# Designing an antibody Fv against a Zymoseptoria tritici Cyanovirin-N domain-containing protein

The target is a Cyanovirin-N domain-containing protein from Zymoseptoria tritici.

Target sequence: MAPIFTYAVAALAFAQSAYAVVYAARCKFGNPLVQNNRITRAVCDLTNEHTTKDGSWHYVEVDNECKYLAGDNPRDQPGWAVFVKYCTYYKGVPDA

Starting Fv, numbered sequentially along each chain: VH: QVQLQESGPGLVKPSETLSLTCAVSGYSISDSATWGWIRQPPGKGLEWIGSIQPLGFTKYNPSLKSRVTISVDTSKNQFSLKLSSVTAADTAVYYCAGFDVVNSLNLNWGQGTLVTVSS VL: QSVLTQPPSVSAAPGQKVTISCSGSSSNGGDDYFSWYQQLPGTAPKKLIYDNNKRPSGIPDRFSGSKSGTSATLGITGLQTGDEADYYCGTENVNTKIVFGGGTKLEIK

Here is the predicted structure of the unmutated complex.
Amino acid sequence: MAPIFTYAVAALAFAQSAYAVVYAARCKFGNPLVQNNRITRAVCDLTNEHTTKDGSWHYVEVDNECKYLAGDNPRDQPGWAVFVKYCTYYKGVPDA
Amino acid sequence: QVQLQESGPGLVKPSETLSLTCAVSGYSISDSATWGWIRQPPGKGLEWIGSIQPLGFTKYNPSLKSRVTISVDTSKNQFSLKLSSVTAADTAVYYCAGFDVVNSLNLNWGQGTLVTVSS
Amino acid sequence: QSVLTQPPSVSAAPGQKVTISCSGSSSNGGDDYFSWYQQLPGTAPKKLIYDNNKRPSGIPDRFSGSKSGTSATLGITGLQTGDEADYYCGTENVNTKIVFGGGTKLEIK
Repeated sequence: MAPIFTYAVAALAFAQSAYAVVYAARCKFGNPLVQNNRITRAVCDLTNEHTTKDGSWHYVEVDNECKYLAGDNPRDQPGWAVFVKYCTYYKGVPDA
Repeated sequence: QVQLQESGPGLVKPSETLSLTCAVSGYSISDSATWGWIRQPPGKGLEWIGSIQPLGFTKYNPSLKSRVTISVDTSKNQFSLKLSSVTAADTAVYYCAGFDVVNSLNLNWGQGTLVTVSS
Repeated sequence: QSVLTQPPSVSAAPGQKVTISCSGSSSNGGDDYFSWYQQLPGTAPKKLIYDNNKRPSGIPDRFSGSKSGTSATLGITGLQTGDEADYYCGTENVNTKIVFGGGTKLEIK
């Protein structure tokens, strides 16, 4: 019978590596609301500058997505409040 | 059309503080633009001094950072430059300018004002 | 120091075409947006190009700009004697950093 201790250690290490989820944030405008790519990029860059400056918030140009890492709730990430602040400042509607 | 106009003393003594104001018309300074100061010593190129966004995000040229303060007065639609401890090397034409890459707007430069640092 | 490199001078004859290069070496926290400025002797810089390739109102289409990676090019066609000036490239980004090239003197023969 395989040791329960060995299985539990491997399971915890694997489960911890799976908690990081990639999300996309956007700044939307108009009626109907659609993403503005230029402003979403600007807000994404400002969010990274005013949080960790480590690229945990980064704009992927080929996808036109402001990508960031969070847990189960994308809006509990501390940078979300910064993204909301700048998107609202530019008169957009933040969405994630 | 957005217009920018520098004002302030044209002569400053060494070791004193250079103080300039830029008045902006035709655009609200509290809107989503970047406001900057640029200088040009006689016969030389353009040197960025620093910039400010109204939410308080500020960047300064590292070579000047210890001596520079840029501030905004939204009630007067103005922004300002203070450069402390000046020397003859700070003699230049000083320009204020607006930049708005977020909205892709063309904002103007001021006409420039010569500031001479001399005893 | 500028991180934007321009040739110190270029020359061409009236009616000809010239290009002025602006070579960058790095981005400073996101995408950079190029501008080009003309400075006639004794005057303030006048913006010719903003947002990489857009012309302000009143700038004729014989002035053009382009961007490739961290570098940019100003093109001027139909050269006139009044085009003799210093030309500067500049970059800006949303993080309020601005950089200028060292300038290029355009001489008209």

Every structure and outcome here reflects how a prediction model sees the interface, and none is a laboratory measurement.

## CDR-H1, CDR-H2 and CDR-L1

Round 1 tries heavy-chain F57S in CDR-H2, where the phenylalanine rests against target H50. It comes out far behind the starting design in the prediction. The model no longer places the antibody with confidence. Serine is too small and polar to cover a histidine ring, so the lost aromatic surface is the likely cause.

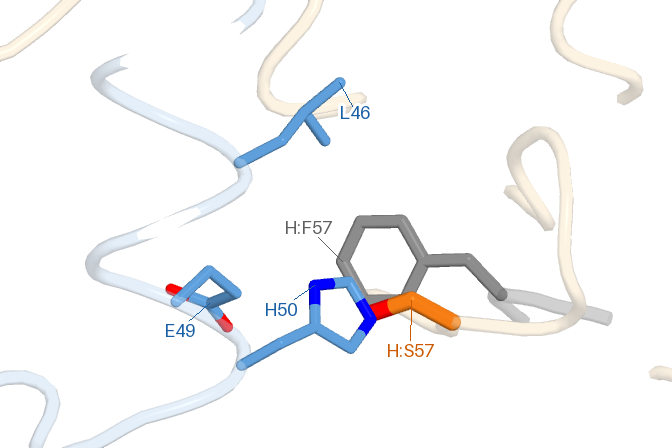
Heavy-chain F57S near target L46, E49 and H50, with the old side chain in gray, the new one in orange and target residues in blue. These views use one predicted model apiece and draw its polar contacts as dashes; some don't hold up in repeat predictions, and the text doesn't count them.

Round 2 pairs heavy-chain D31G/Q53Y. D31, in CDR-H1, makes a backbone hydrogen bond to target Y89, while Q53, in CDR-H2, only grazes target L46 and Y90. The pair comes out ahead in the prediction and becomes the working design.

G31 keeps the backbone bond, and Y53 has no stable contact. The pose shifts, bringing light-chain T96 against target E49. Heavy-chain S32 leaves target Y89, and heavy-chain V102 loses its backbone bond to target R38 and its packing on A42. The new seating may explain the gain, but neither substitution can be credited alone.

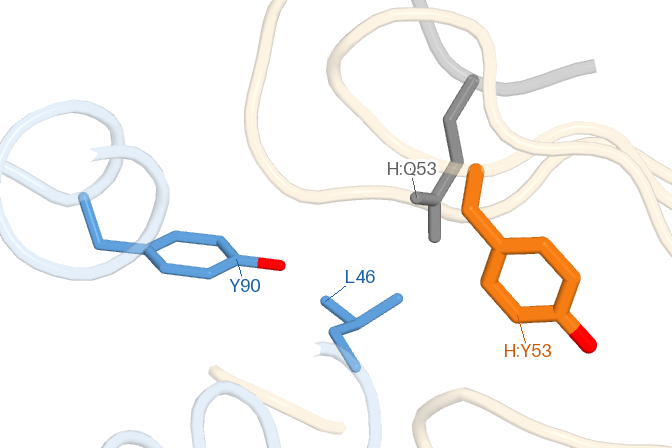
Heavy-chain Q53Y with target L46 and Y90.

In round 3, light-chain Y33I replaces a CDR-L1 tyrosine that lies against target R38. This is expected to hurt, so Y33 stays. Isoleucine only brushes the arginine, and light-chain T96 loses its packing on target E49. An aromatic face suits arginine's flat, positively charged end, which a branched aliphatic side chain probably covers less well.

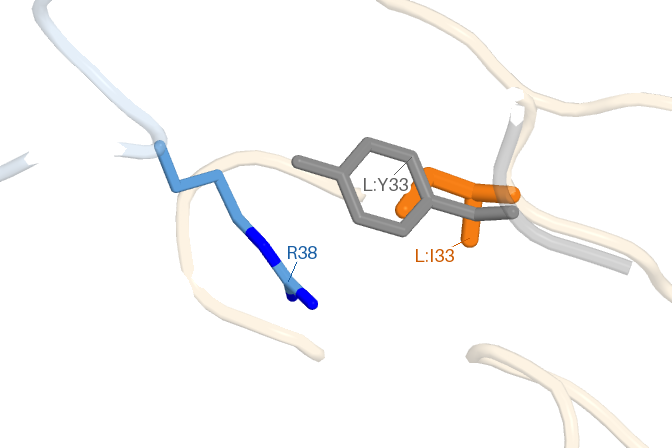
Light-chain Y33I beside target R38.

## The surface around target Y89

Round 4 makes heavy-chain P54A, at a CDR-H2 proline that packs against target Y89 and Y90. The prediction puts it far behind the working design, and no reliable pose emerges. Proline both restrains the backbone and offers a ring for tyrosines to lean on, so alanine may leave the loop less well shaped for this surface.

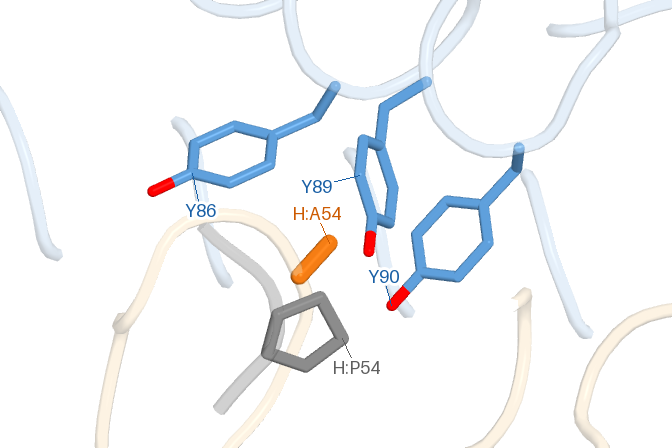
Heavy-chain P54A with target Y86, Y89 and Y90.

Round 5 is heavy-chain G31E, at the glycine whose backbone bonds to target Y89. It is expected to hurt badly. The backbone bond survives, and light-chain D32 even gains contact with target R41, so the contacts do not explain the drop. A long, charged side chain may be awkward to accommodate here.

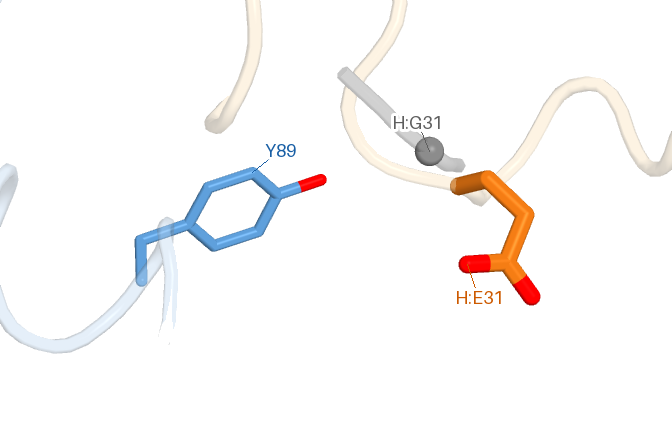
Heavy-chain G31E next to target Y89.

Round 6 tries heavy-chain G31L at the same backbone contact with target Y89. This also falls far behind in the prediction, and G31 is kept. This time the model cannot settle on a pose. Since both a charged and a hydrophobic replacement fare poorly, the working design may need glycine's small size or backbone freedom, although the starting pose accommodated aspartate.

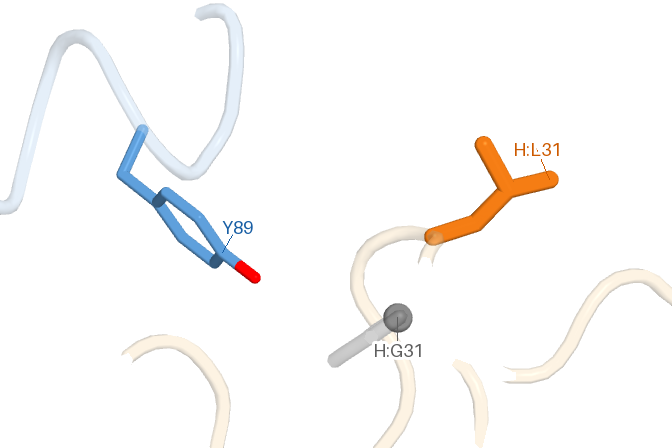
Heavy-chain G31L next to target Y89.

## CDR-L3 and CDR-H3

Round 7 brings light-chain V94G to CDR-L3. In the working design, this valine makes only glancing contact with target R41 and D45. The variant comes out far behind in the prediction and is dropped. Glycine has no consistent contact with the target, but so little is lost directly that a more flexible loop seems the likelier explanation.

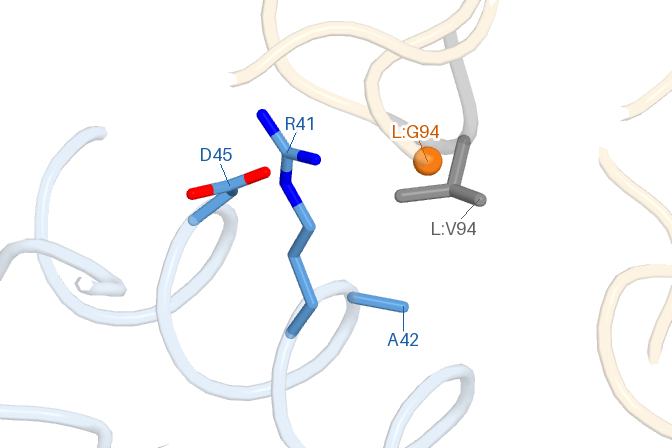
Light-chain V94G with target R41, A42 and D45.

Round 8 tests heavy-chain S104D, at a CDR-H3 serine just within reach of target R38. The substitution is expected to hurt a great deal, and the complex has no dependable pose. An aspartate near an arginine looks attractive, but light-chain D51 already pairs with R38 in the starting design. Another carboxylate may crowd that site or shed its water without finding a partner.

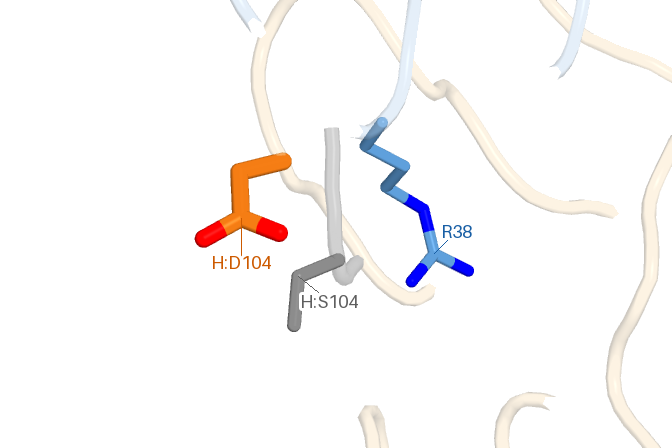
Heavy-chain S104D near target R38.

Round 9 introduces light-chain N93Y in CDR-L3, where asparagine skims target R41 and D45. It comes out ahead in the prediction and is carried into the working design. The tyrosine packs against target D45. Its larger ring probably fills space along this helix that asparagine leaves open, and its hydroxyl suits the polar surroundings.

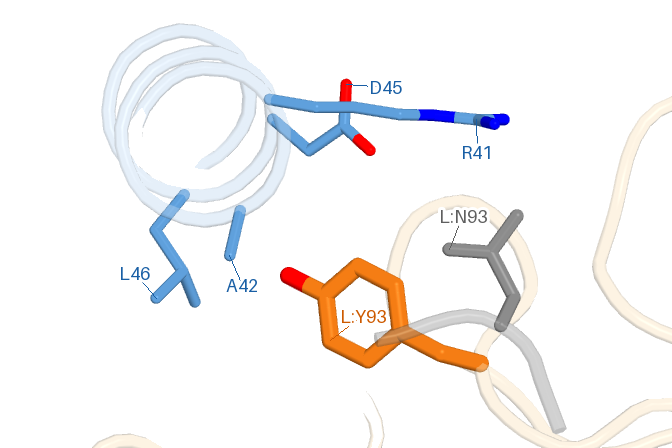
Light-chain N93Y with target R41, A42, D45 and L46.

## The heavy-chain loops and the target's tyrosines

Round 10 applies heavy-chain P54A to the updated working design. Here the proline packs on target Y89 and Y90 and also makes a backbone hydrogen bond to target Y86. Again the variant lands far behind in the prediction, without a confident placement. The new light-chain tyrosine apparently cannot make up for what proline supplies in CDR-H2.

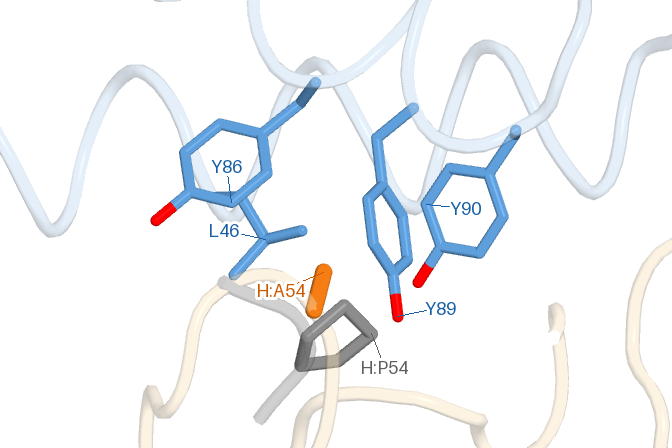
Heavy-chain P54A with target L46, Y86, Y89 and Y90.

Round 11 combines heavy-chain S32T/P54A. S32, in CDR-H1, sits against target Y90, and P54 has the same contacts with target Y86, Y89 and Y90. Together they are expected to hurt severely, and the pose is unresolved. P54A does this much alone, so we learn only that the extra methyl group of threonine does not rescue it.

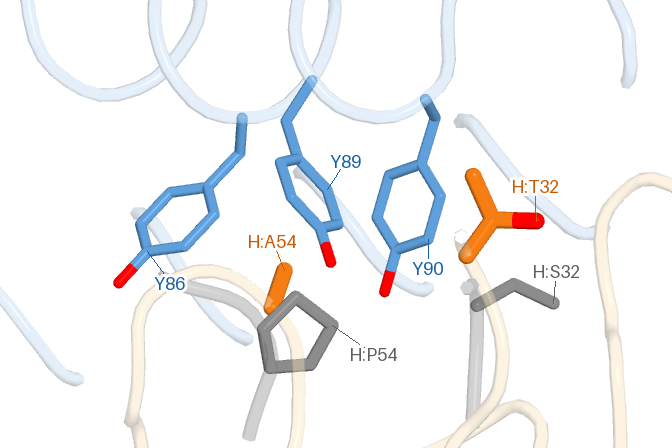
Heavy-chain S32T/P54A with target Y86, Y89 and Y90.

Round 12 makes heavy-chain V101I in CDR-H3, where the valine's backbone hydrogen-bonds to target R38. It comes out behind in the prediction, so valine remains. Isoleucine has only faint contact with target R38, A42 and Y90, and the hydrogen bond is gone. The added bulk may nudge the backbone out of position without providing useful packing in return.

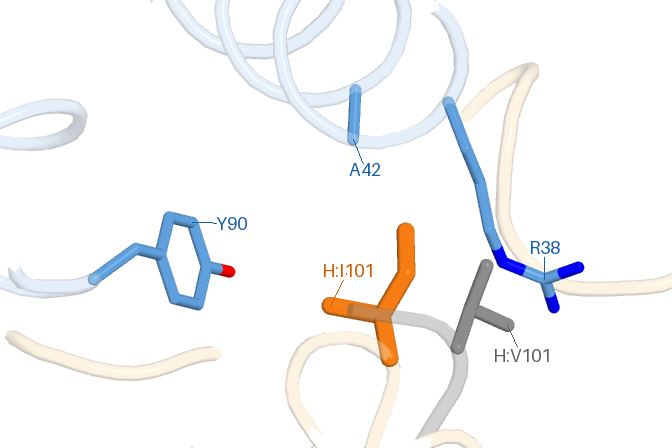
Heavy-chain V101I with target R38, A42 and Y90, the old binder laid onto the new pose.

Round 13 changes CDR-H2 with heavy-chain P54A/F57Y. P54 contacts the same target tyrosines, while F57 now packs against target L46, E49 and H50. The prediction leaves this pair far behind the working design, with no trustworthy pose. Losing the proline could account for all of that, so whether position 57 accepts tyrosine remains open.

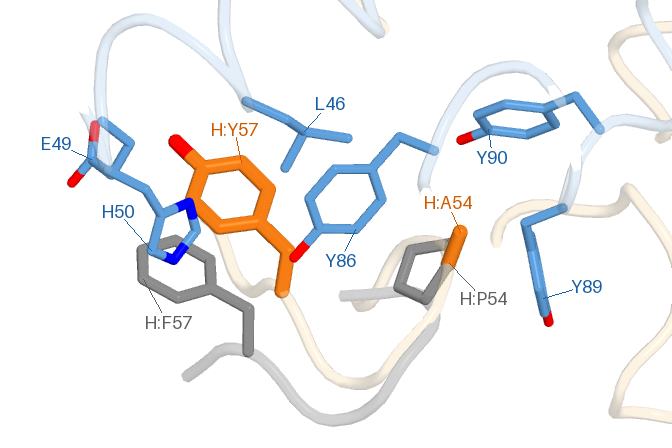
Heavy-chain P54A/F57Y with target L46, E49, H50, Y86, Y89 and Y90.

## The base of CDR-L3 and the patch at target Y90

Round 14 trims a CDR-L3 residue with light-chain I98V. The isoleucine has no lasting contact with the target. The substitution is expected to help and joins the working design. Valine makes no steady contact either, but light-chain Y93 gains packing on target A42. The effect is probably indirect, with the smaller side chain letting the loop settle against the helix.

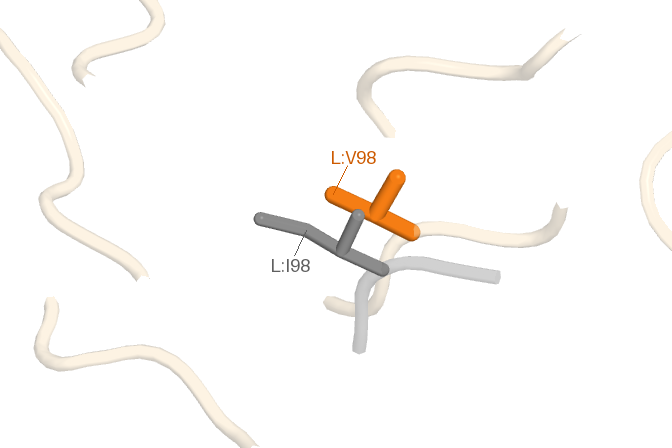
Light-chain I98V, with no target residue close enough to be drawn.

Round 15 tries heavy-chain S32T/P54A on this background, where S32 packs on target Y90 and P54 on target Y89 and Y90. The pair comes out far behind in the prediction and is not kept.

This time there is a pose to inspect. T32 still meets target Y90, and A54 packs on target Y86, Y89 and Y90. Heavy-chain V101 trades its backbone bond to target R38 for packing on Y90, and light-chain E92 gains a salt bridge with R38. These contacts do not readily explain so large a drop. Because alanine can still reach the tyrosines, proline's contribution may lie more in loop shape than in contact alone.

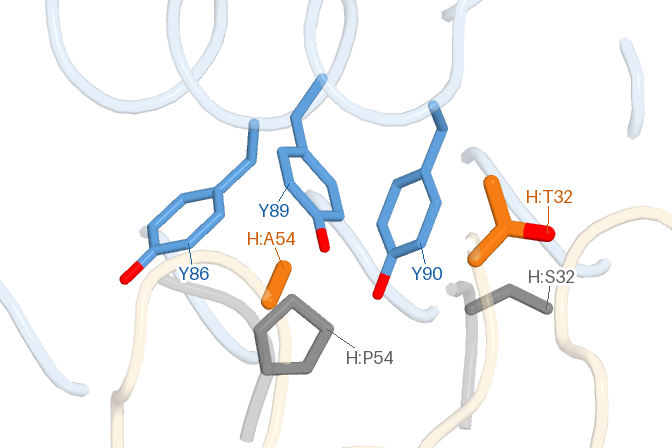
Heavy-chain S32T/P54A with target Y86, Y89 and Y90.

## The whole interface

The best design is the one from round 14, carrying heavy-chain D31G/Q53Y and light-chain N93Y/I98V. It comes out far ahead of the start in the prediction, with a confidently modelled interface.

Final sequence: VH: QVQLQESGPGLVKPSETLSLTCAVSGYSISGSATWGWIRQPPGKGLEWIGSIYPLGFTKYNPSLKSRVTISVDTSKNQFSLKLSSVTAADTAVYYCAGFDVVNSLNLNWGQGTLVTVSS VL: QSVLTQPPSVSAAPGQKVTISCSGSSSNGGDDYFSWYQQLPGTAPKKLIYDNNKRPSGIPDRFSGSKSGTSATLGITGLQTGDEADYYCGTEYVNTKVVFGGGTKLEIK

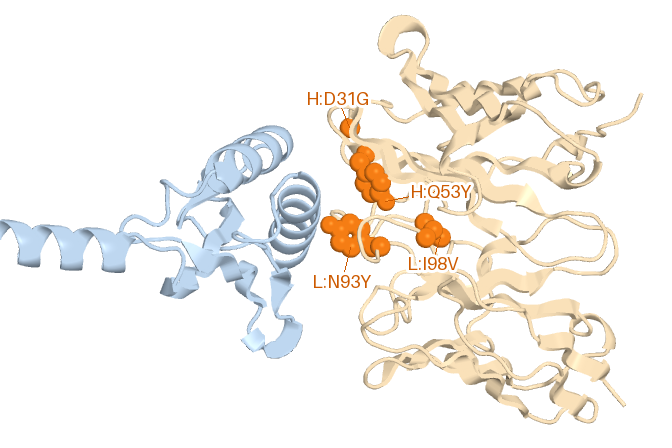
The whole final complex, with the target in pale blue, the binder in pale orange and the side chains that differ from the start as orange spheres.

## What this target wants from a binder

Against the helical patch at target K85, Y86, Y89 and Y90, the predictions favor compact, well-shaped heavy-chain loops. Heavy-chain S30 and G31 bond to target Y89 through their backbones, while S32, P54, L55 and V102 supply packing. Keep proline at 54 and glycine at 31.

Along the target helix from R38 to H50, the predictions favor aromatic side chains. Light-chain Y33 covers target R38. Light-chain Y93 packs on target R41, A42 and D45 and hydrogen-bonds to the backbone of R41 and A42. Heavy-chain F57 meets target E49 and H50, and heavy-chain Y53 ends up on target L46, though it was never tested alone.

Polar partners complete the modelled interface. Target R38 takes a salt bridge from light-chain D51 and a backbone bond from heavy-chain V101, and target R41 bonds to the backbone of light-chain D31. Target E49 pairs with heavy-chain K59 and light-chain T96.

The predictions argue against serine at heavy-chain 57, isoleucine at light-chain 33 or heavy-chain 101, glutamate or leucine at heavy-chain 31, and an added acid at heavy-chain 104. They also favor valine at light-chain 94 and 98, where there is little or no direct contact and the side chains probably help position the loop.